# Interface mutations in a minibinder against L-threonylcarbamoyladenylate synthase

A phenylalanine on a helix, with a glutamate beside it and loops nearby, marks the site considered here on L-threonylcarbamoyladenylate synthase from Williamsoniiplasma. The binder is a 66-residue miniprotein that faces this site with two helices. All structures and outcomes below are computed rather than measured, and real binding may differ.

Target sequence: MLTKEQIAKAVANLKDNKIIILPTDTIYGLSSIVNITNKIRINELKKADKNKELITLFSKYKQLKNVVKIDKEIKKFIKTHQNTTIILKTQNGTIALRRPKRKDLNKIINQVGLIYSTSVNTHGAAPLFSQFELKTFHKTVNLYFDREYNATPSRIFDWENKVWVR

Starting binder sequence: SLKDIKDPELRRELRRELERMLAVVIEMLKILEREIEATGSEEAKEAHKNLVQVRWRIMMMIQDLE

Predicted starting complex, target first:
Amino acid sequence: MLTKEQIAKAVANLKDNKIIILPTDTIYGLSSIVNITNKIRINELKKADKNKELITLFSKYKQLKNVVKIDKEIKKFIKTHQNTTIILKTQNGTIALRRPKRKDLNKIINQVGLIYSTSVNTHGAAPLFSQFELKTFHKTVNLYFDREYNATPSRIFDWENKVWVR
Amino acid sequence: SLKDIKDPELRRELRRELERMLAVVIEMLKILEREIEATGSEEAKEAHKNLVQVRWRIMMMIQDLE
Repeated sequence: MLTKEQIAKAVANLKDNKIIILPTDTIYGLSSIVNITNKIRINELKKADKNKELITLFSKYKQLKNVVKIDKEIKKFIKTHQNTTIILKTQNGTIALRRPKRKDLNKIINQVGLIYSTSVNTHGAAPLFSQFELKTFHKTVNLYFDREYNATPSRIFDWENKVWVR
Repeated sequence: SLKDIKDPELRRELRRELERMLAVVIEMLKILEREIEATGSEEAKEAHKNLVQVRWRIMMMIQDLE
């Protein structure tokens, strides 16, 4: 679990619109506050298509009020499916959402709002997990590290089509 | 696909063996990290890159058995 000092520094860097590496309840993630510029910046770091969709993390449903409609059925799905990303239809496309179960991460999200999270890798490569790997991913991206996690990435469920993507 | 294996005992046994393999690969990665830090060996960097891919494949196989 991250220390109070690490949480405070992560919050400050996210509010300053920086990209950082955070532990999650699945794997380590490249994270920023949600906006189109940061989506492009993260995808460029990963050598991916600039428009590739990223997972959006939230802690409280009120953070989604003007983003996507969450009905009782969707809330039930999120509550009953741990480590799962849900893809929902929006007015302008889709959004990939996950509610992490991790208290330190939720404290960060509560303070900064919605954040992107994507695996720490270049596109097509295996995700990085160890402190050595994560520290060497990119010179200018700060790592907030507590321990090595050998968790699998989240499953992905497409709500509209009712299929598991992975 | 491992998702298609339905026998709960077989799934549990396979998951257990894959978890053992994962632990070995993680240990090998740690050994290579020390070598890279000590010498900068290009051979060790390449082996590390390959084993990171192996680690990922084992993890996805474990996920298919959950």

The phenylalanine is target Phe132, and it initially meets binder Glu33, Ile36 and Glu37 from helix 1 and His48 from helix 2. Further along helix 2, Arg55 forms a salt bridge with target Glu133, while Trp56, Met59 and Gln63 lie against the target's loops. Throughout, residues numbered up to 66 are the binder's, and those with higher numbers are the target's. Each round mutates the working design, the best binder so far, and is judged against it.

## Round 1: Glu37→Met/Val52→Arg/Met60→Lys

With Glu37→Met/Val52→Arg/Met60→Lys in place, the binder is predicted to outperform the starting design. Met37 keeps the contact with Phe132, offering the ring a nonpolar partner instead of a carboxylate. Val52 only grazes the target, whereas the longer Arg52 rests against Leu128 and Glu133, where its positive charge may suit the acidic surface. Lys60 gives up a marginal contact with Pro153, and His48 leaves Phe132. The gain cannot be assigned to any one mutation, and all three enter the working design.

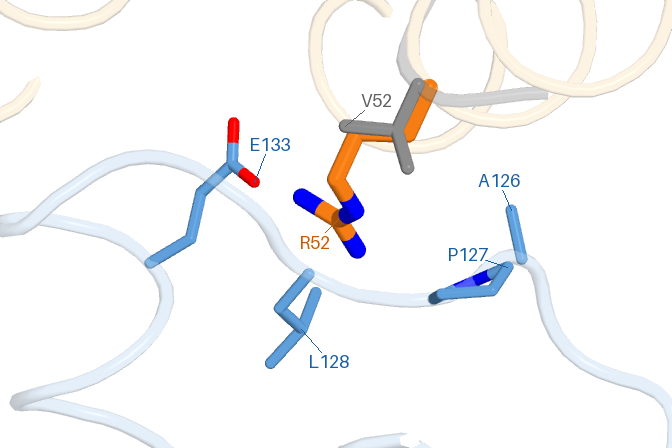
Val52→Arg is shown with the old side chain in gray, the new one in orange, and target Ala126, Pro127, Leu128 and Glu133 in blue. Throughout, dashed lines are the polar contacts of just the one model drawn; the discussion ignores those that don't recur across predictions.

## Round 2: Ile26→Thr/Arg55→Trp/Ile62→His

Given Ile26→Thr/Arg55→Trp/Ile62→His, predicted binding drops sharply. In the working design, Ile26 on helix 1 touches Asn150, Arg55 lies against Phe129 while pairing with Glu133, and Ile62 has no lasting target contact. The variant cannot be placed reliably, so its contacts are unknown. Tryptophan cannot form the salt bridge, which is one plausible cause.

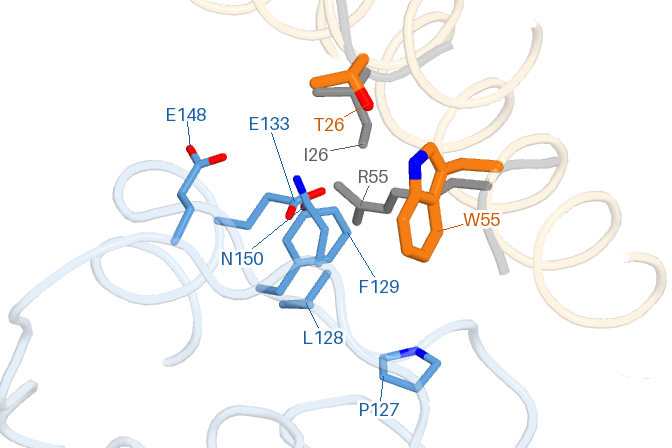
Arg55→Trp and Ile26→Thr are shown near target Phe129, Glu133, Glu148 and Asn150.

## Round 3: Ile36→Phe/Arg52→Phe/Gln53→Asp

The computed effect of Ile36→Phe/Arg52→Phe/Gln53→Asp on binding is strongly negative. Rigid rings replace the side chains that meet Phe132 (Ile36) and Leu128 and Glu133 (Arg52), and an acid replaces Gln53, which skims the Gly124–Ala126 loop. No dependable binding geometry emerges. Crowding, or a more negative surface near Glu133, could be responsible.

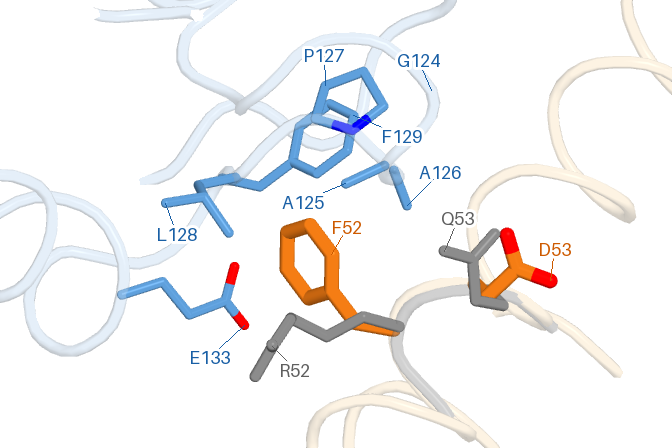
Arg52→Phe and Gln53→Asp are overlaid on the working design's pose, beside target Gly124 to Phe129 and Glu133.

## Round 4: Ile26→Tyr/Met37→Tyr/Gln53→Trp

The Ile26→Tyr/Met37→Tyr/Gln53→Trp variant's predicted affinity decreases greatly. Tyr26 adds a hydrogen bond to its contact with Asn150, and Trp53 settles onto the Gly124–Ala126 loop. However, Tyr37 fails to hold Phe132, and Met59 loses Ala151. The new contacts may be worth less than the nonpolar packing given up.

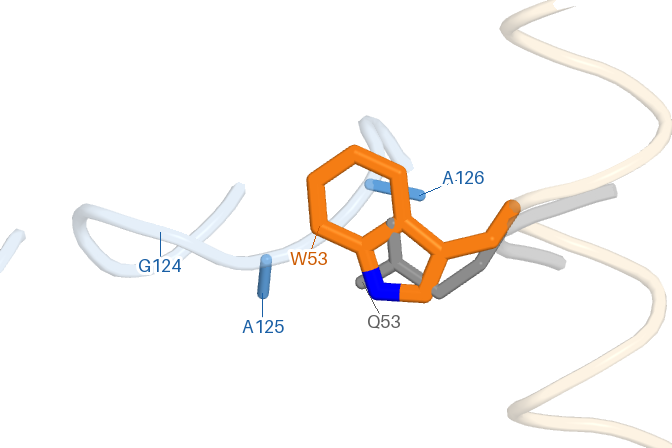
Gln53→Trp is shown beside target Gly124, Ala125 and Ala126.

## Round 5: Leu29→Ala

With Leu29→Ala, the modelled complex seems more loosely bound. Neither side chain at this helix 1 position makes a persistent target contact, so the effect is probably indirect. Arg55 switches its salt bridge from Glu133 to Glu148, Arg52 pairs with Glu133 and reaches Phe129, and Met59 loses Ala151. Leucine's bulk may help hold these helix 2 side chains in position.

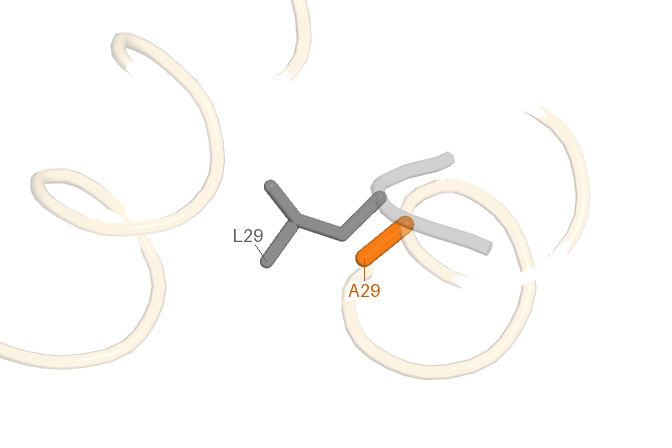
Leu29→Ala is shown with no target residue near enough to draw.

## Round 6: Gln53→Glu

With Gln53→Glu in place, the binder is expected to match the working design. Where glutamine only brushes the loop, glutamate sits against Ala126 and hydrogen-bonds to its backbone. His48 regains Phe132, but Arg52 loses Leu128. These changes may offset one another, and the mutation is not carried forward.

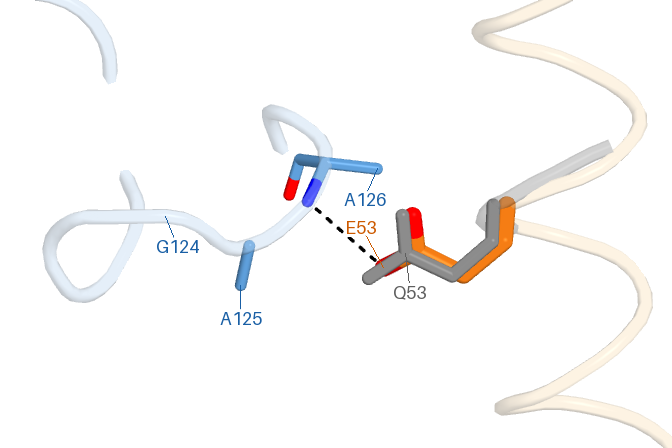
Gln53→Glu is shown next to target Gly124, Ala125 and Ala126.

## Round 7: Gln63→Arg

Given Gln63→Arg, predicted binding stays about level. Near the end of helix 2, arginine preserves the contact with Thr152 but loses glutamine's hydrogen bond to the Pro153 backbone. That bond therefore appears dispensable. The working design retains Gln63.

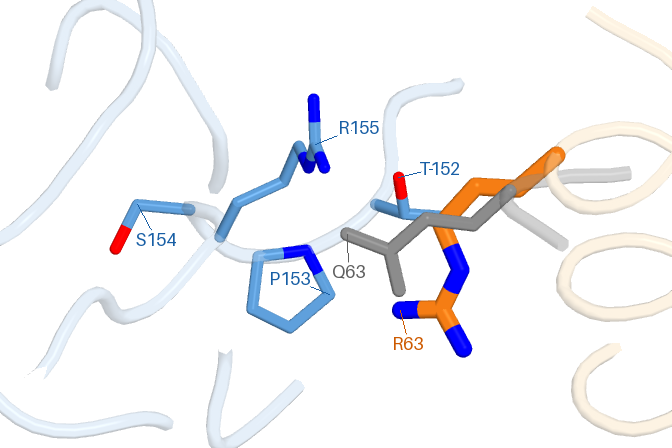
Gln63→Arg is shown with target Thr152, Pro153, Ser154 and Arg155.

## Round 8: Trp56→Phe

The predicted effect of Trp56→Phe on binding is strongly negative. Tryptophan spans two stretches of target loop, touching Ala126, Pro127 and Phe129 in one and Pro153 in the other. Phenylalanine keeps only Ala126 and Pro127, and Ile26 also loses Asn150. Aromatic character alone seems insufficient, probably because it takes the larger indole to bridge the loops.

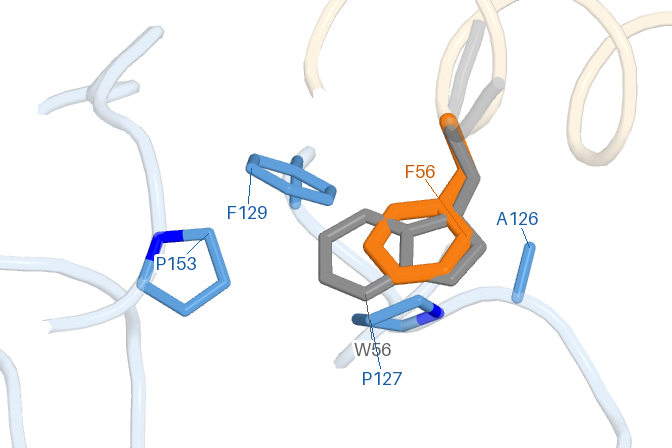
Trp56→Phe is shown among target Ala126, Pro127, Phe129 and Pro153.

## Round 9: Arg55→Gln

The Arg55→Gln variant's computed affinity decreases steeply, and its position on the target becomes uncertain. Arginine both lies against Phe129 and pairs with Glu133, whereas glutamine is shorter and uncharged. This single mutation suggests that arginine's reach, charge or both are needed, which is consistent with round 2.

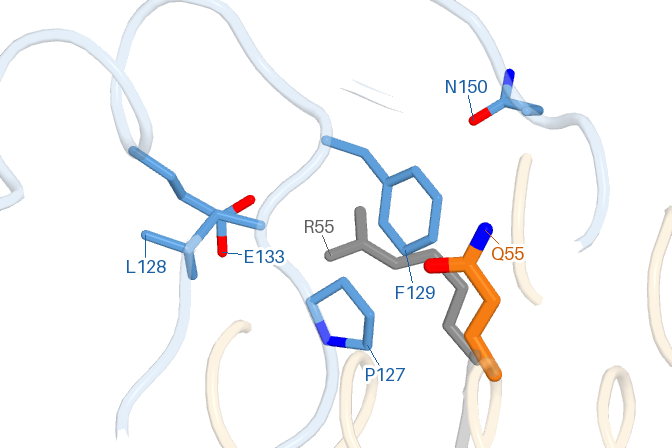
Arg55→Gln is shown near target Pro127, Phe129 and Glu133.

## Round 10: Glu33→Arg/Met37→Leu/Gln63→Arg

With Glu33→Arg/Met37→Leu/Gln63→Arg, the modelled complex seems far more loosely bound, and no trustworthy arrangement is found. Gln63→Arg is neutral alone, so suspicion falls on the replacement of Glu33 and Met37, both of which touch Phe132. Charge reversal at the first or branching at the second could disturb the fit around the ring.

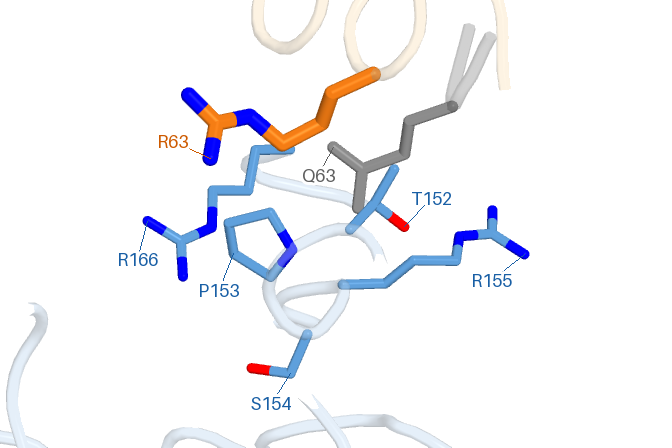
Gln63→Arg is shown with target Thr152 to Arg155 and Arg166.

## Round 11: Arg52→Leu/Gln53→Glu/Glu66→Gln

With Arg52→Leu/Gln53→Glu/Glu66→Gln in place, the binder is predicted to underperform the working design. Leu52 still touches Glu133 but no longer reaches Leu128. Glu53 again hydrogen-bonds to the Ala126 backbone, the terminal Gln66 loses a faint contact with Thr152, and Lys30 gains a salt bridge with Glu148. Since Gln53→Glu is neutral alone, the likeliest cost is trading a cation for a nonpolar group beside Glu133.

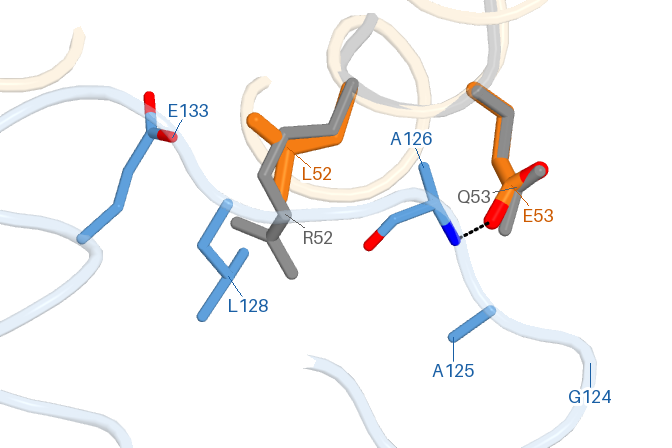
Arg52→Leu and Gln53→Glu are shown with target Ala126, Leu128 and Glu133.

## Round 12: Ile26→Asn/Glu33→Met/Gln53→Val

Given Ile26→Asn/Glu33→Met/Gln53→Val, expected binding drops severely. The mutations replace the side chains facing Asn150 and Phe132 and put a β-branched residue, generally a poorer helix former, into helix 2. The resulting complex is too uncertain for its contacts to explain the loss.

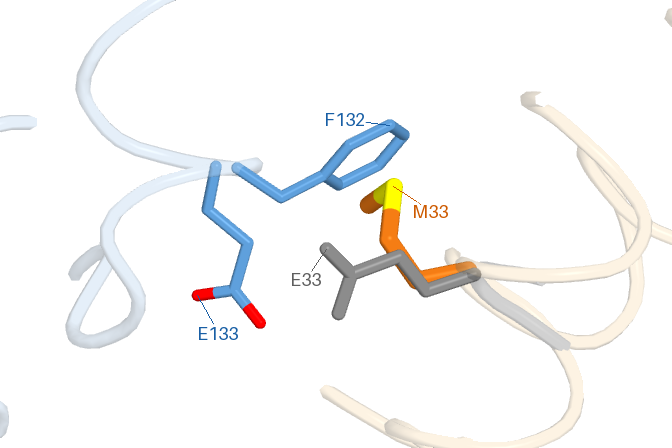
Glu33→Met is overlaid on the working design's pose, next to target Phe132 and Glu133.

## Round 13: Glu33→Trp

The computed effect of Glu33→Trp on binding is strongly negative. Glutamate rests against Phe132, while the tryptophan variant has no well-defined placement. Although aromatic rings often pair well, this spot may lack room for an indole or may favor an acidic group.

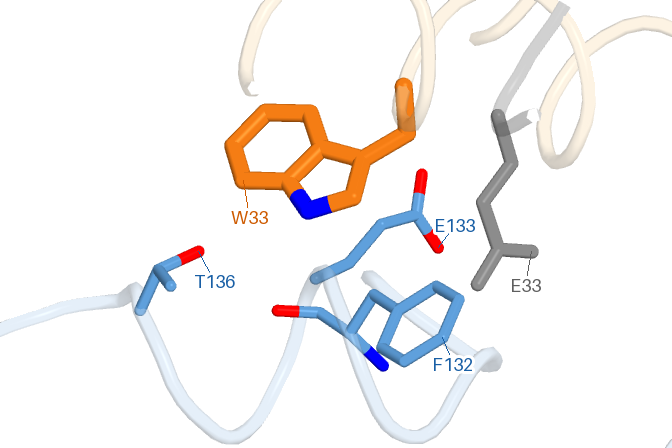
Glu33→Trp is shown beside target Phe132, Glu133 and Thr136.

## Round 14: Glu33→Ile/Arg52→Glu/Glu66→Lys

The Glu33→Ile/Arg52→Glu/Glu66→Lys variant's predicted affinity decreases greatly, and its contacts cannot be read with confidence. In the working design's geometry, Glu52 would face the like charge of Glu133, and Ile33 would alter the surface against Phe132. Either seems a likelier cause than the charge reversal at position 66, which only skims Thr152.

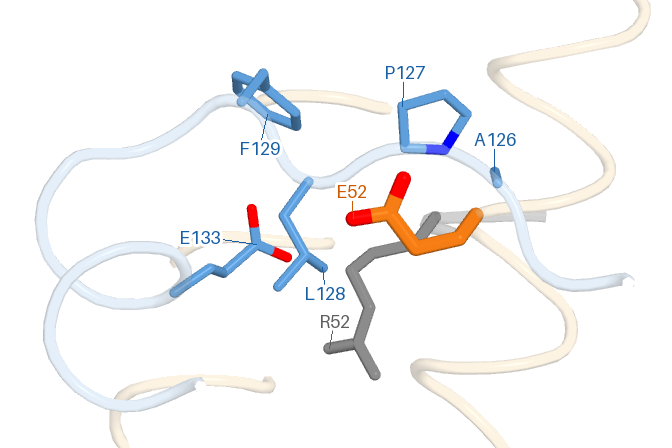
Arg52→Glu is shown with target Ala126 to Phe129 and Glu133.

## Round 15: Met59→Leu

With Met59→Leu, the modelled complex seems more tightly bound. From helix 2, leucine keeps methionine's contacts with Phe129, Asn150 and Ala151 and loses the one with Thr152, so the contacts alone do not explain the gain. Being less flexible, leucine may fill this space at a lower entropic cost. The mutation joins the working design.

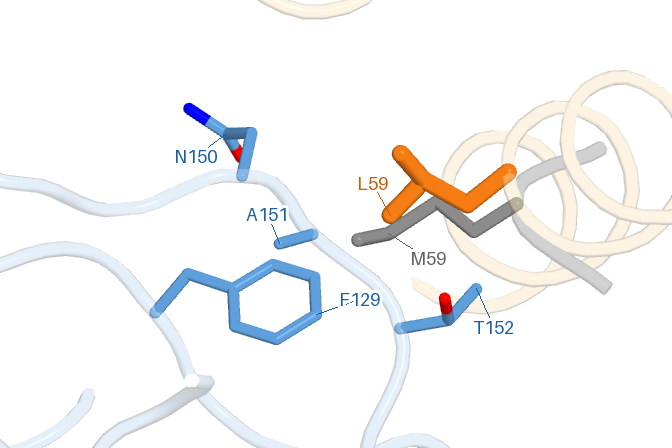
Met59→Leu is shown among target Phe129, Asn150, Ala151 and Thr152.

## Round 16: Arg55→Tyr

With Arg55→Tyr in place, the binder is predicted to underperform the working design by a wide margin. It adopts a different pose, in which Tyr55 hydrogen-bonds to Asp158 and leans on Val165 instead of engaging Phe129 and Glu133. Together with the tryptophan and glutamine variants, this suggests that Arg55 helps fix where the binder sits.

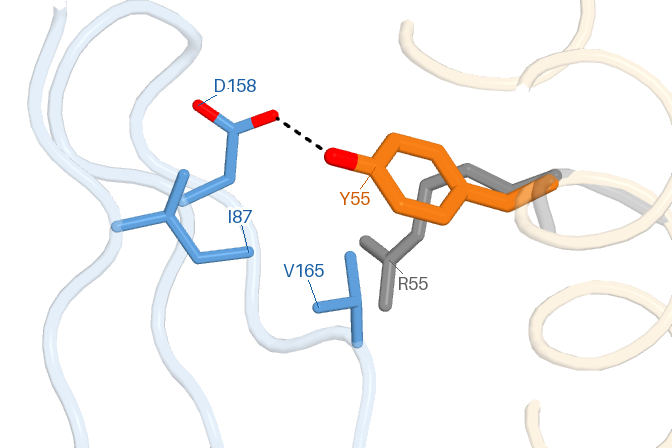
Arg55→Tyr is shown with the earlier binder overlaid on the variant's pose, near target Ile87, Asp158 and Val165.

## Round 17: Leu29→Asn

Given Leu29→Asn, predicted binding drops. Unlike leucine, asparagine makes a slight contact with Glu133, while His48 gains a hydrogen bond to that residue and Arg52 reaches Phe129. As with alanine at this position, Arg55 trades Glu133 for Glu148. The recurrence supports the inference that Leu29 helps keep Arg55 directed toward Glu133.

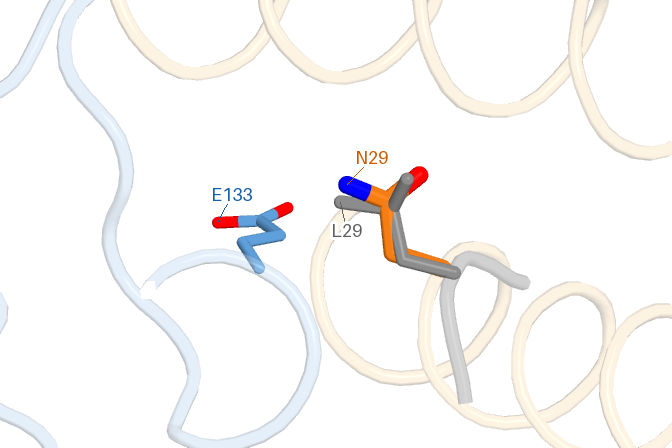
Leu29→Asn is shown with target Glu133.

## The final design: Glu37→Met/Val52→Arg/Met59→Leu/Met60→Lys

The best design combines the mutations of rounds 1 and 15. It is predicted to bind far better than the starting design, and its interface is modelled with confidence.

Final binder sequence: SLKDIKDPELRRELRRELERMLAVVIEMLKILEREIMATGSEEAKEAHKNLRQVRWRILKMIQDLE

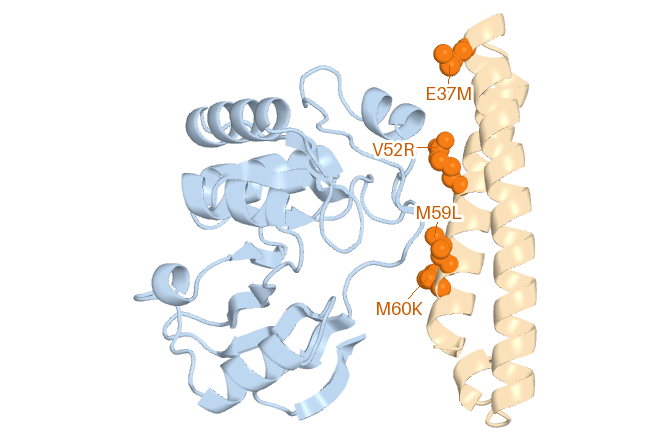
The whole final complex is shown with the target in pale blue, the binder in pale orange, and the side chains that differ from the start as orange spheres.

The predictions favor an interface carried by helix 2: arginine at 55 to lie against Phe129 and pair with Glu133, tryptophan at 56 to span the loops from Ala126 to Pro153, and leucine rather than methionine at 59, against Phe129, Asn150 and Ala151. They also favor arginine at 52, beside Leu128 and Glu133, and methionine at 37, although neither is tested alone. Met37 surrounds Phe132 together with Glu33, Ile36 and His48. Leu29 appears to support the interface indirectly, while position 53 tolerates glutamate and position 63 arginine.

The predictions disfavor uncharged replacements for Arg55, a smaller ring at 56, and a small or polar residue at 29. Every variant that replaces Glu33 or Arg52, or adds an aromatic ring at a position facing Phe132, is also predicted to bind less well, though most of these carry other mutations. Overall, the modelled site prefers positive charge near Glu133, broad nonpolar contact across the loops, and side chains of moderate size around Phe132.